The surface covered by the binder lay on a calponin-homology (CH) domain-containing protein from Bilateria. It comprised a hydrophobic stretch of the target's first helix, a loop mixing charged and nonpolar side chains, and a helix near the C-terminus. The binder was a miniprotein of 78 residues with four helices. All structures and outcomes were computed, with effects judged from interface scores rather than measured.

Target sequence: MTLGMIWTIILRFAIQDISVEETSAKEGLLLWCQRKTAPYRNVNVQNFHTSWKDGLALCALIHRHRPDLIDYAKLRKDDPIGNLNTAFEVAEKYLDIPKMLDAEDIVNTPKPDEKAIMTYVSCFYHAFAGAELTSTR

Starting binder sequence: SMFDVLFPDYSEEEKEERRELAARLMLEFFEKFKKEMGSSDKERQKRLRRRFKSFFKSHGFTLAQAVFYYGIFIRAAQ

In the starting model, the binder's second helix lay against target L3, W7 and I10, and its third faced the loop around target D102. Its fourth reached from that loop to target K115, A116 and T119. Each round made replacements in the best design so far and was compared with it. Numbered positions always refer to the binder.

The first round replaced E with M at position 31, R with E at position 49 and K with H at position 53. The modelled interaction became far weaker, and no reliable complex emerged. Binder R49 and K53 had both formed salt bridges with target D102, so an acid and a mostly neutral histidine probably suited it poorly. The change at position 31, previously against target L3, could also have contributed.

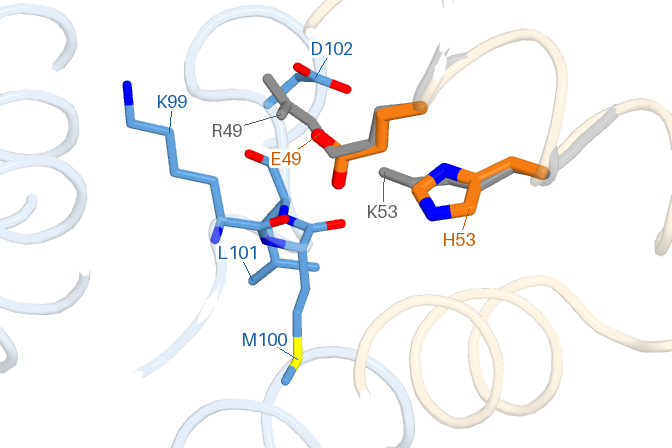
R to E at position 49 and K to H at position 53, overlaid on the earlier pose near target K99 to D102, with old side chains gray, new ones orange and target residues blue. Throughout, dashed lines are the polar contacts of just the one model drawn; only those that persist from model to model count as bonds in the text.

The second round combined D to N at position 4, R to K at position 49 and G to L at position 71. A large predicted loss followed, again without a dependable pose. Lysine preserved the charge facing target D102, but leucine added bulk where glycine had only grazed target P98 and M100, making crowding one possible cause.

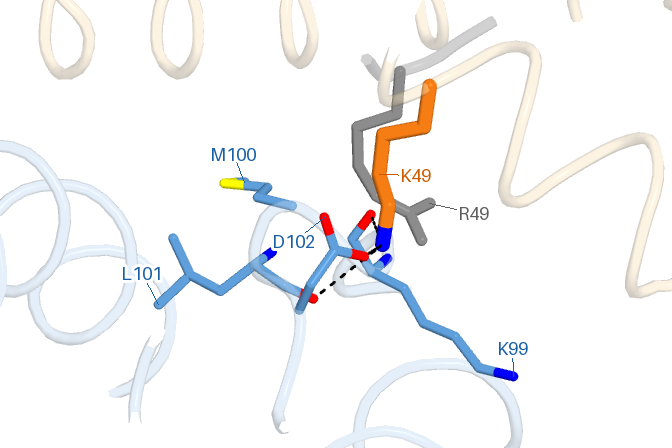
R to K at position 49, beside target K99, M100, L101 and D102.

Next came V to W at position 5 and R to Y at position 49, which were predicted to diminish binding sharply. The variant could not be placed with confidence. Tryptophan was much larger than the valine that had rested on target E22, and tyrosine had no positive charge to offer target D102.

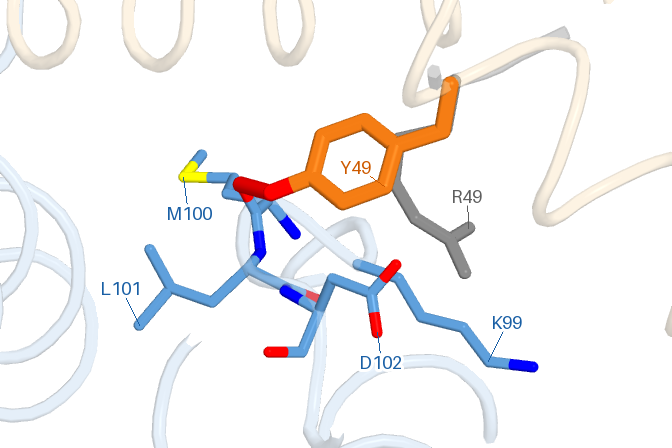
R to Y at position 49, with target K99 to D102.

The fourth round made L to F at position 6 and R to K at positions 49 and 75. It underperformed in silico, and the pose moved. Binder F6 packed against target T119, and binder K75 added a salt bridge with target D96. Binder K49, however, hydrogen-bonded to the backbone of target K99 and L101 and no longer paired with D102, a loss that may have outweighed those additions.

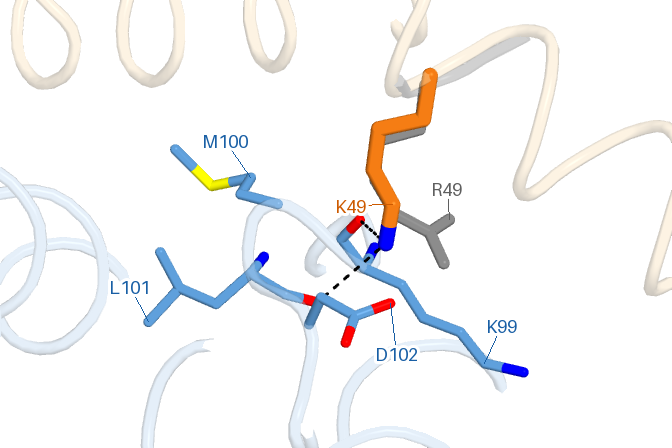
R to K at position 49, against the target loop from K99 to D102.

The fifth round introduced V to I at position 5, K to D at position 46 and I to K at position 74. This set was predicted to boost binding and became the best design so far. In a shifted pose, binder I5 kept the backbone hydrogen bond to target K115 and packed on target M118 instead of E22, a better chemical match for a nonpolar side chain. Position 46 exchanged a salt bridge with target E104 for one with target K99, although the aspartate lay near the like charge of target D102. Binder K74 rested on target P98, as isoleucine had. The individual contributions could not be separated.

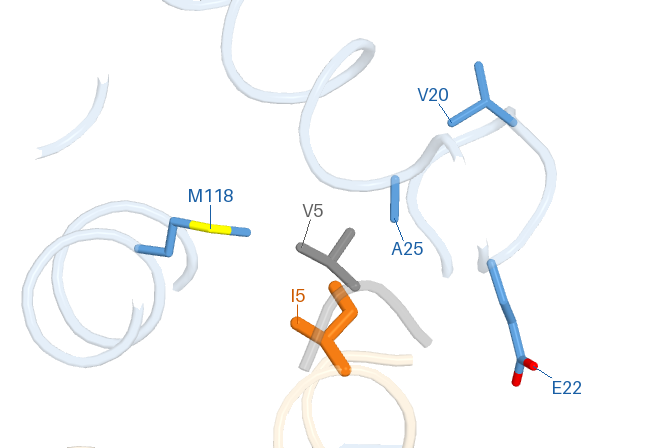
V to I at position 5, among target V20, E22, A25 and M118.

With those replacements carried forward, the sixth round tried R to S at position 50 and A to M at position 64. The variant was far inferior by the score and lacked a credible pose. Serine could not reproduce the arginine's salt bridge with target D102, and methionine may have been too long for the place where alanine met target K115 and A116.

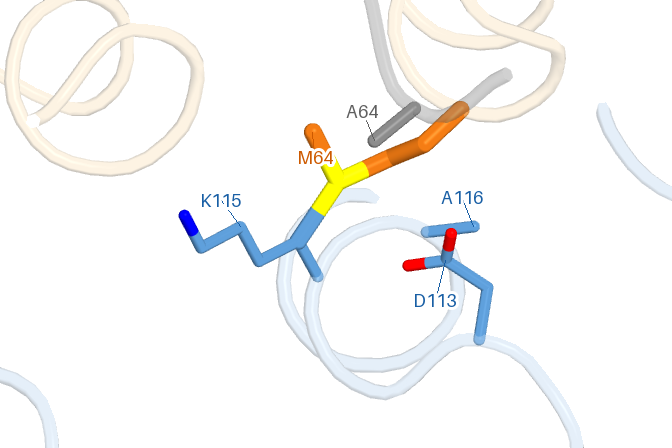
A to M at position 64, near target D113, K115 and A116.

The seventh round brought L to N at position 27, V to H at position 67 and G to A at position 71. Predicted binding fell steeply, leaving the arrangement of the chains uncertain. Binder L27 had made no consistent contact in the preceding model, whereas binder V67 had nestled against target M100, L101 and T119. A polar ring plausibly fitted that largely nonpolar patch badly, though the other replacements could not be excluded.

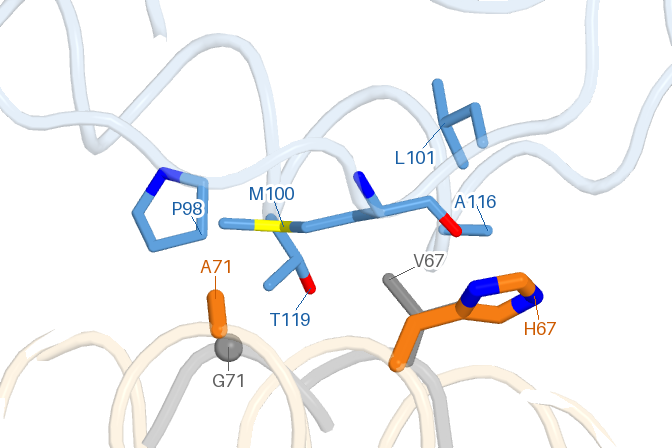
V to H at position 67 and G to A at position 71, with target P98, M100, L101, A116 and T119.

In the eighth round, I to K at position 5, R to K at position 50 and V to I at position 67 gave a predicted loss. Binder K5 touched target A25 but gave up the contacts with target K115 and M118. Binder K50 only brushed target D102, so retaining the charge had not preserved the salt bridge. Binder I67 exchanged target L101 for A116, and neighbouring binder Y70 lost its packing on target M100.

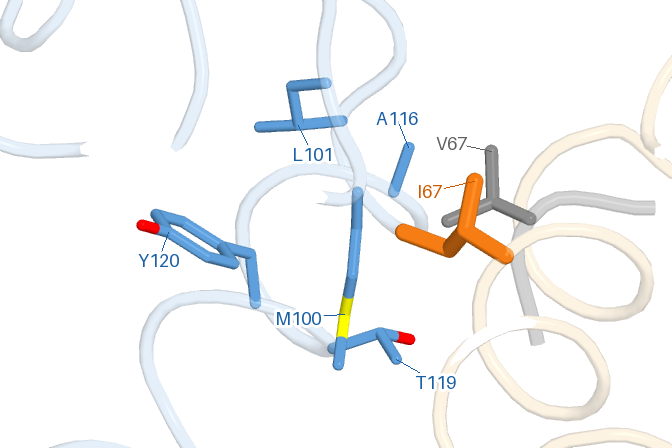
V to I at position 67, surrounded by target M100, L101, A116, T119 and Y120.

The ninth round joined R to K at position 19, A to L at position 64 and F to A at position 68. It underperformed severely in silico and yielded no trustworthy complex. Position 19 had made no lasting contact. The other replacements added bulk against target K115 and A116 and removed the ring lying on target T119, either of which might have unseated the fourth helix.

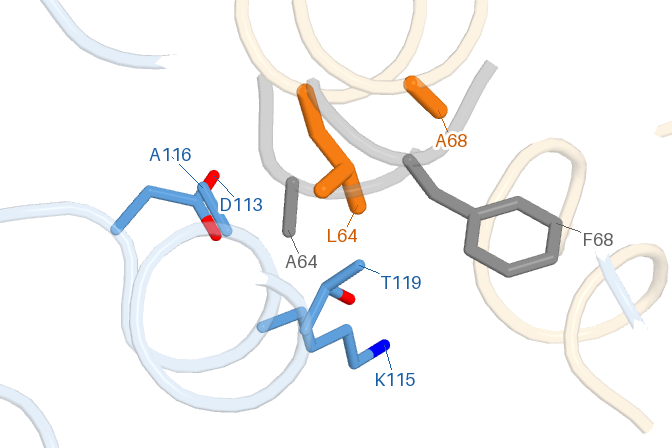
A to L at position 64 and F to A at position 68, facing target D113, K115, A116 and T119.

For the tenth round, the replacements were A to K at position 23, R to I at position 50 and R to S at position 75. The modelled interaction weakened. Position 23 had no stable contact either way. Binder I50 could not form a salt bridge with target D102, while binder S75 lost the hydrogen bond to the backbone of target D96 and scarcely reached P98. The binder's hold on the loop thus appeared to loosen at both ends.

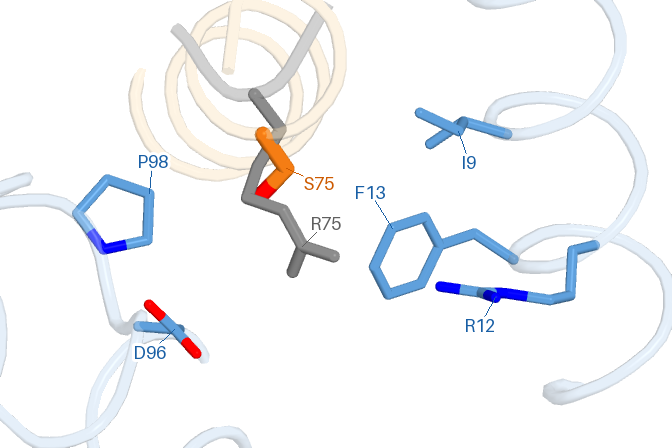
R to S at position 75, with target F13, D96 and P98.

The eleventh round paired S to R at position 1 with R to N at position 49, and the predicted loss was large. Binder R1 gained packing against target D17. Binder N49 hydrogen-bonded to the backbone of target K99 but lost the arginine's packing on M100 and salt bridge with D102. Binder K53 also lost its bridge to target D102, suggesting that these basic residues worked as a group.

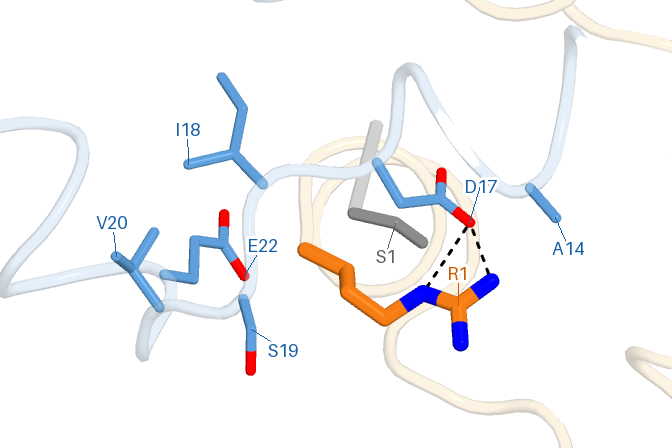
S to R at position 1, near target D17, I18 and E22.

The twelfth round made D to E at position 4, L to G at position 6 and R to P at position 50. The result was inferior by the score. Binder E4 hardly met the target, G6 lost the leucine's contact with target K115, and P50 gave up the bridge to target D102. As the pose moved, binder F3 displaced binder M2 from target M118 and T119. Glycine and proline both tend to destabilize helices, which may have added to the cost.

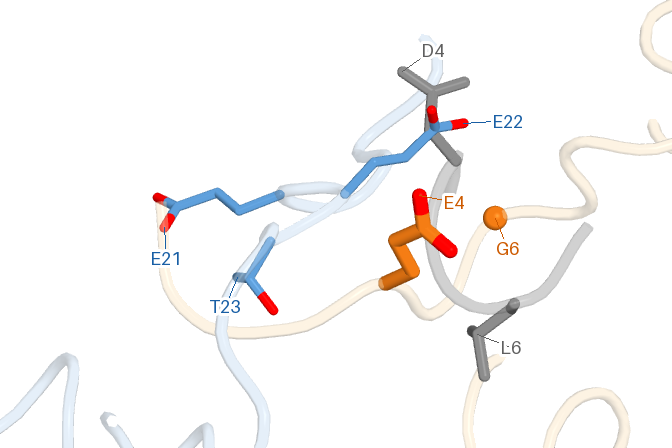
D to E at position 4 and L to G at position 6, with the old binder superposed on the new pose, near target E21, E22 and T23.

In the thirteenth round, R to K at position 49 and A to D at position 64 were predicted to diminish binding greatly. This time binder K49 did bridge to target D102, but binder R50 no longer did, and binder D46 lost its pairing with target K99. Binder D64 lost contact with target A116 and sat close to target D113, where repulsion between the acids was a likely penalty.

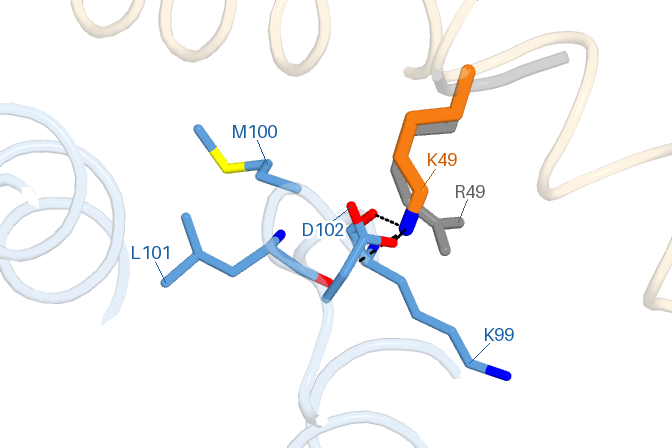
R to K at position 49, alongside target K99, M100, L101 and D102.

The fourteenth round comprised I to Y at position 5, R to H at position 50 and K to W at position 53. The modelled interaction grew much weaker. Binder Y5 packed on target K26, K115 and M118 but lacked the earlier backbone hydrogen bond. Binder H50 hydrogen-bonded to target D102, and binder W53 lay against target L101 and D102, yet neither formed a salt bridge. Added packing apparently did not compensate for the missing charges.

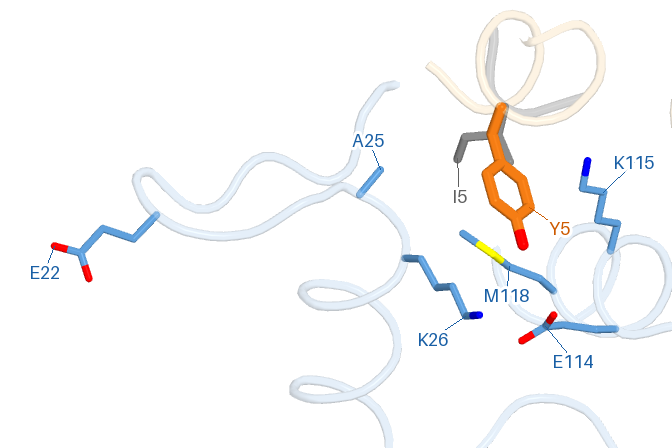
I to Y at position 5, with target K26, K115 and M118.

The fifteenth round tested E to D at position 16 and A to Y at position 64, and proved far inferior by the score. Position 16 had no persistent contact before or after, so the tyrosine was the likelier cause. It still lay on target K115 and A116, but binder M2 lost its packing against target M118 and T119. The large ring may have propped the binder away from that helix.

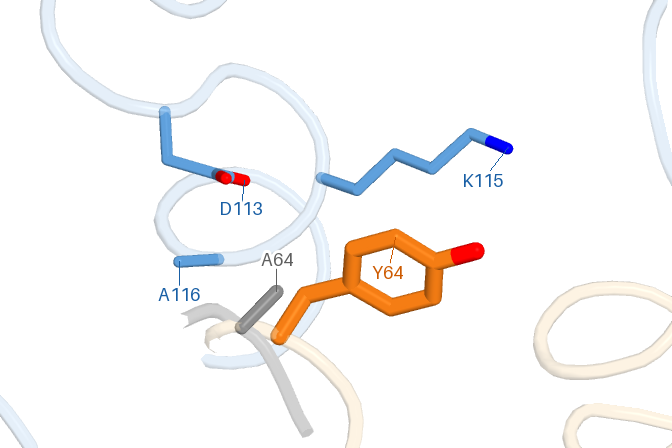
A to Y at position 64, against target D113, K115 and A116.

The sixteenth round made L to Y at position 63 and F to Y at position 68. It outperformed in silico and became the best design so far. Binder Y63 retained the leucine's contact with target D113 and also reached A116. Binder Y68 stayed on target T119, although binder V67 lost its contact there. Tyrosine, with a packing ring and a polar tip, plausibly suited this partly polar surface, but neither replacement was tested alone.

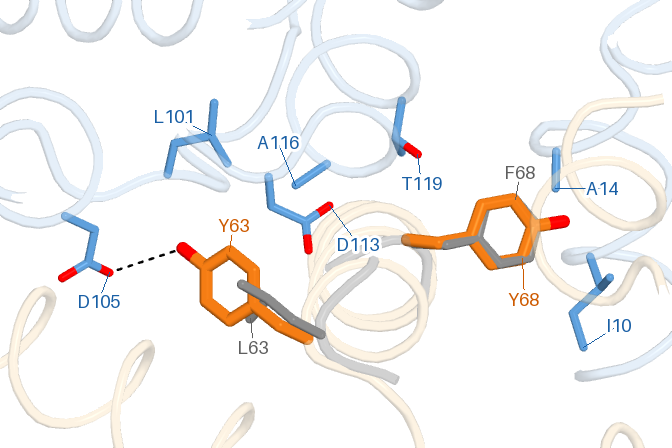
L to Y at position 63 and F to Y at position 68, with target D113, A116 and T119.

Both tyrosines were retained in the seventeenth round, which added E to K at position 13 and G to A at position 38. Predicted binding was essentially unchanged, and the variant was not kept. Neither position in the second helix engaged the target consistently, which probably explained why even a charge reversal mattered so little.

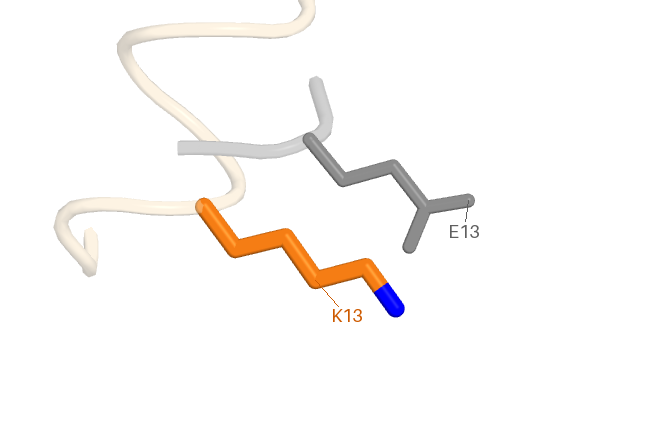
E to K at position 13, with no target residue near enough to be shown.

The eighteenth round combined F to Y at position 30, G to A at position 38 and K to M at position 57. It performed about equally in silico and was likewise set aside. Binder Y30 only skimmed target M1, and the other positions remained without regular contacts, so the interface was little altered.

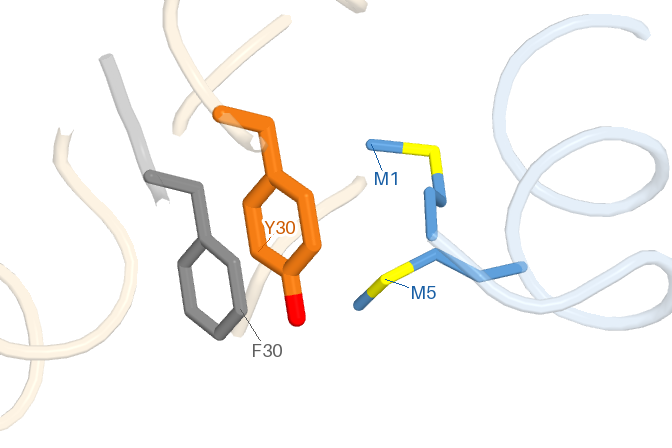
F to Y at position 30, near target M1 and M5.

The nineteenth round made D to E at position 46, R to Y at position 50 and A to R at position 64. A large predicted loss resulted, with no convincing pose. Glutamate lengthened the side chain paired with target K99, and tyrosine removed an arginine that had by then bridged target D102, E104 and D105. Arginine at position 64 would also have placed bulk and positive charge beside target K115.

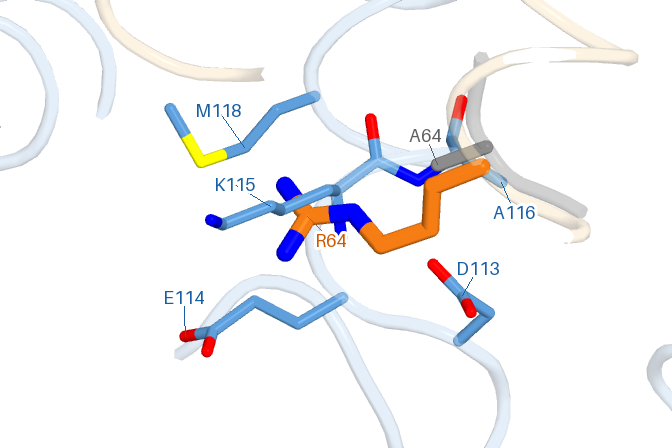
A to R at position 64, overlaid on the earlier pose, near target D113, K115 and A116.

The best design overall came from the sixteenth round. It carried V to I at position 5, K to D at position 46, L to Y at position 63, F to Y at position 68 and I to K at position 74. It was far superior to the start by the score, and its interface was modelled with confidence.

Final binder sequence: SMFDILFPDYSEEEKEERRELAARLMLEFFEKFKKEMGSSDKERQDRLRRRFKSFFKSHGFTYAQAVYYYGIFKRAAQ

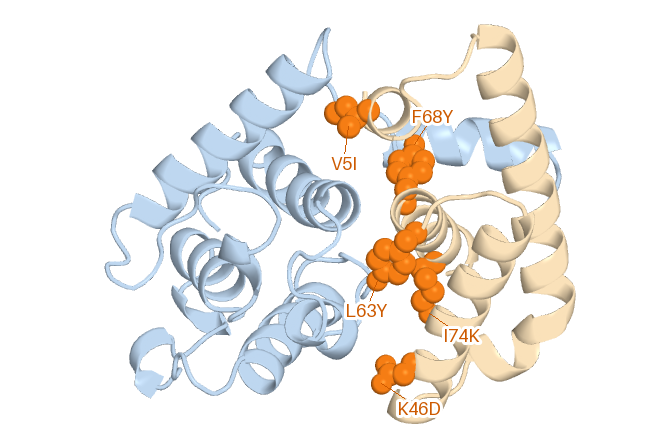
The whole final complex, with the target pale blue, the binder pale orange and the side chains that differ from the start as orange spheres.

Because replacements were always made in groups, the preferences of this target remained inferences. Along its loop, the predictions favored arginines at positions 49 and 50 and lysine at position 53, gathered around target D102, with binder R50 also reaching E104 and D105. They favored aspartate at position 46 opposite target K99, and arginine at position 75 against target D96 and P98, with binder K74 alongside. Every variant that replaced one of these arginines, even with lysine, underperformed in silico.

On the target's K115 to T119 helix and the adjoining loop residues, the predictions favored closely fitted packing: isoleucine at position 5 on target M118, valine at position 67 on target M100 and L101, and tyrosines at positions 63 and 68. Between the tyrosines, position 64 appeared to need a side chain as small as alanine, since every larger one accompanied a large predicted loss. Positions 13, 30, 38 and 57 tolerated the replacements tried. The changes to avoid, according to the predictions, were bulk or charge at position 64, aromatic or charged residues at position 5, and any loss of positive charge facing target D102.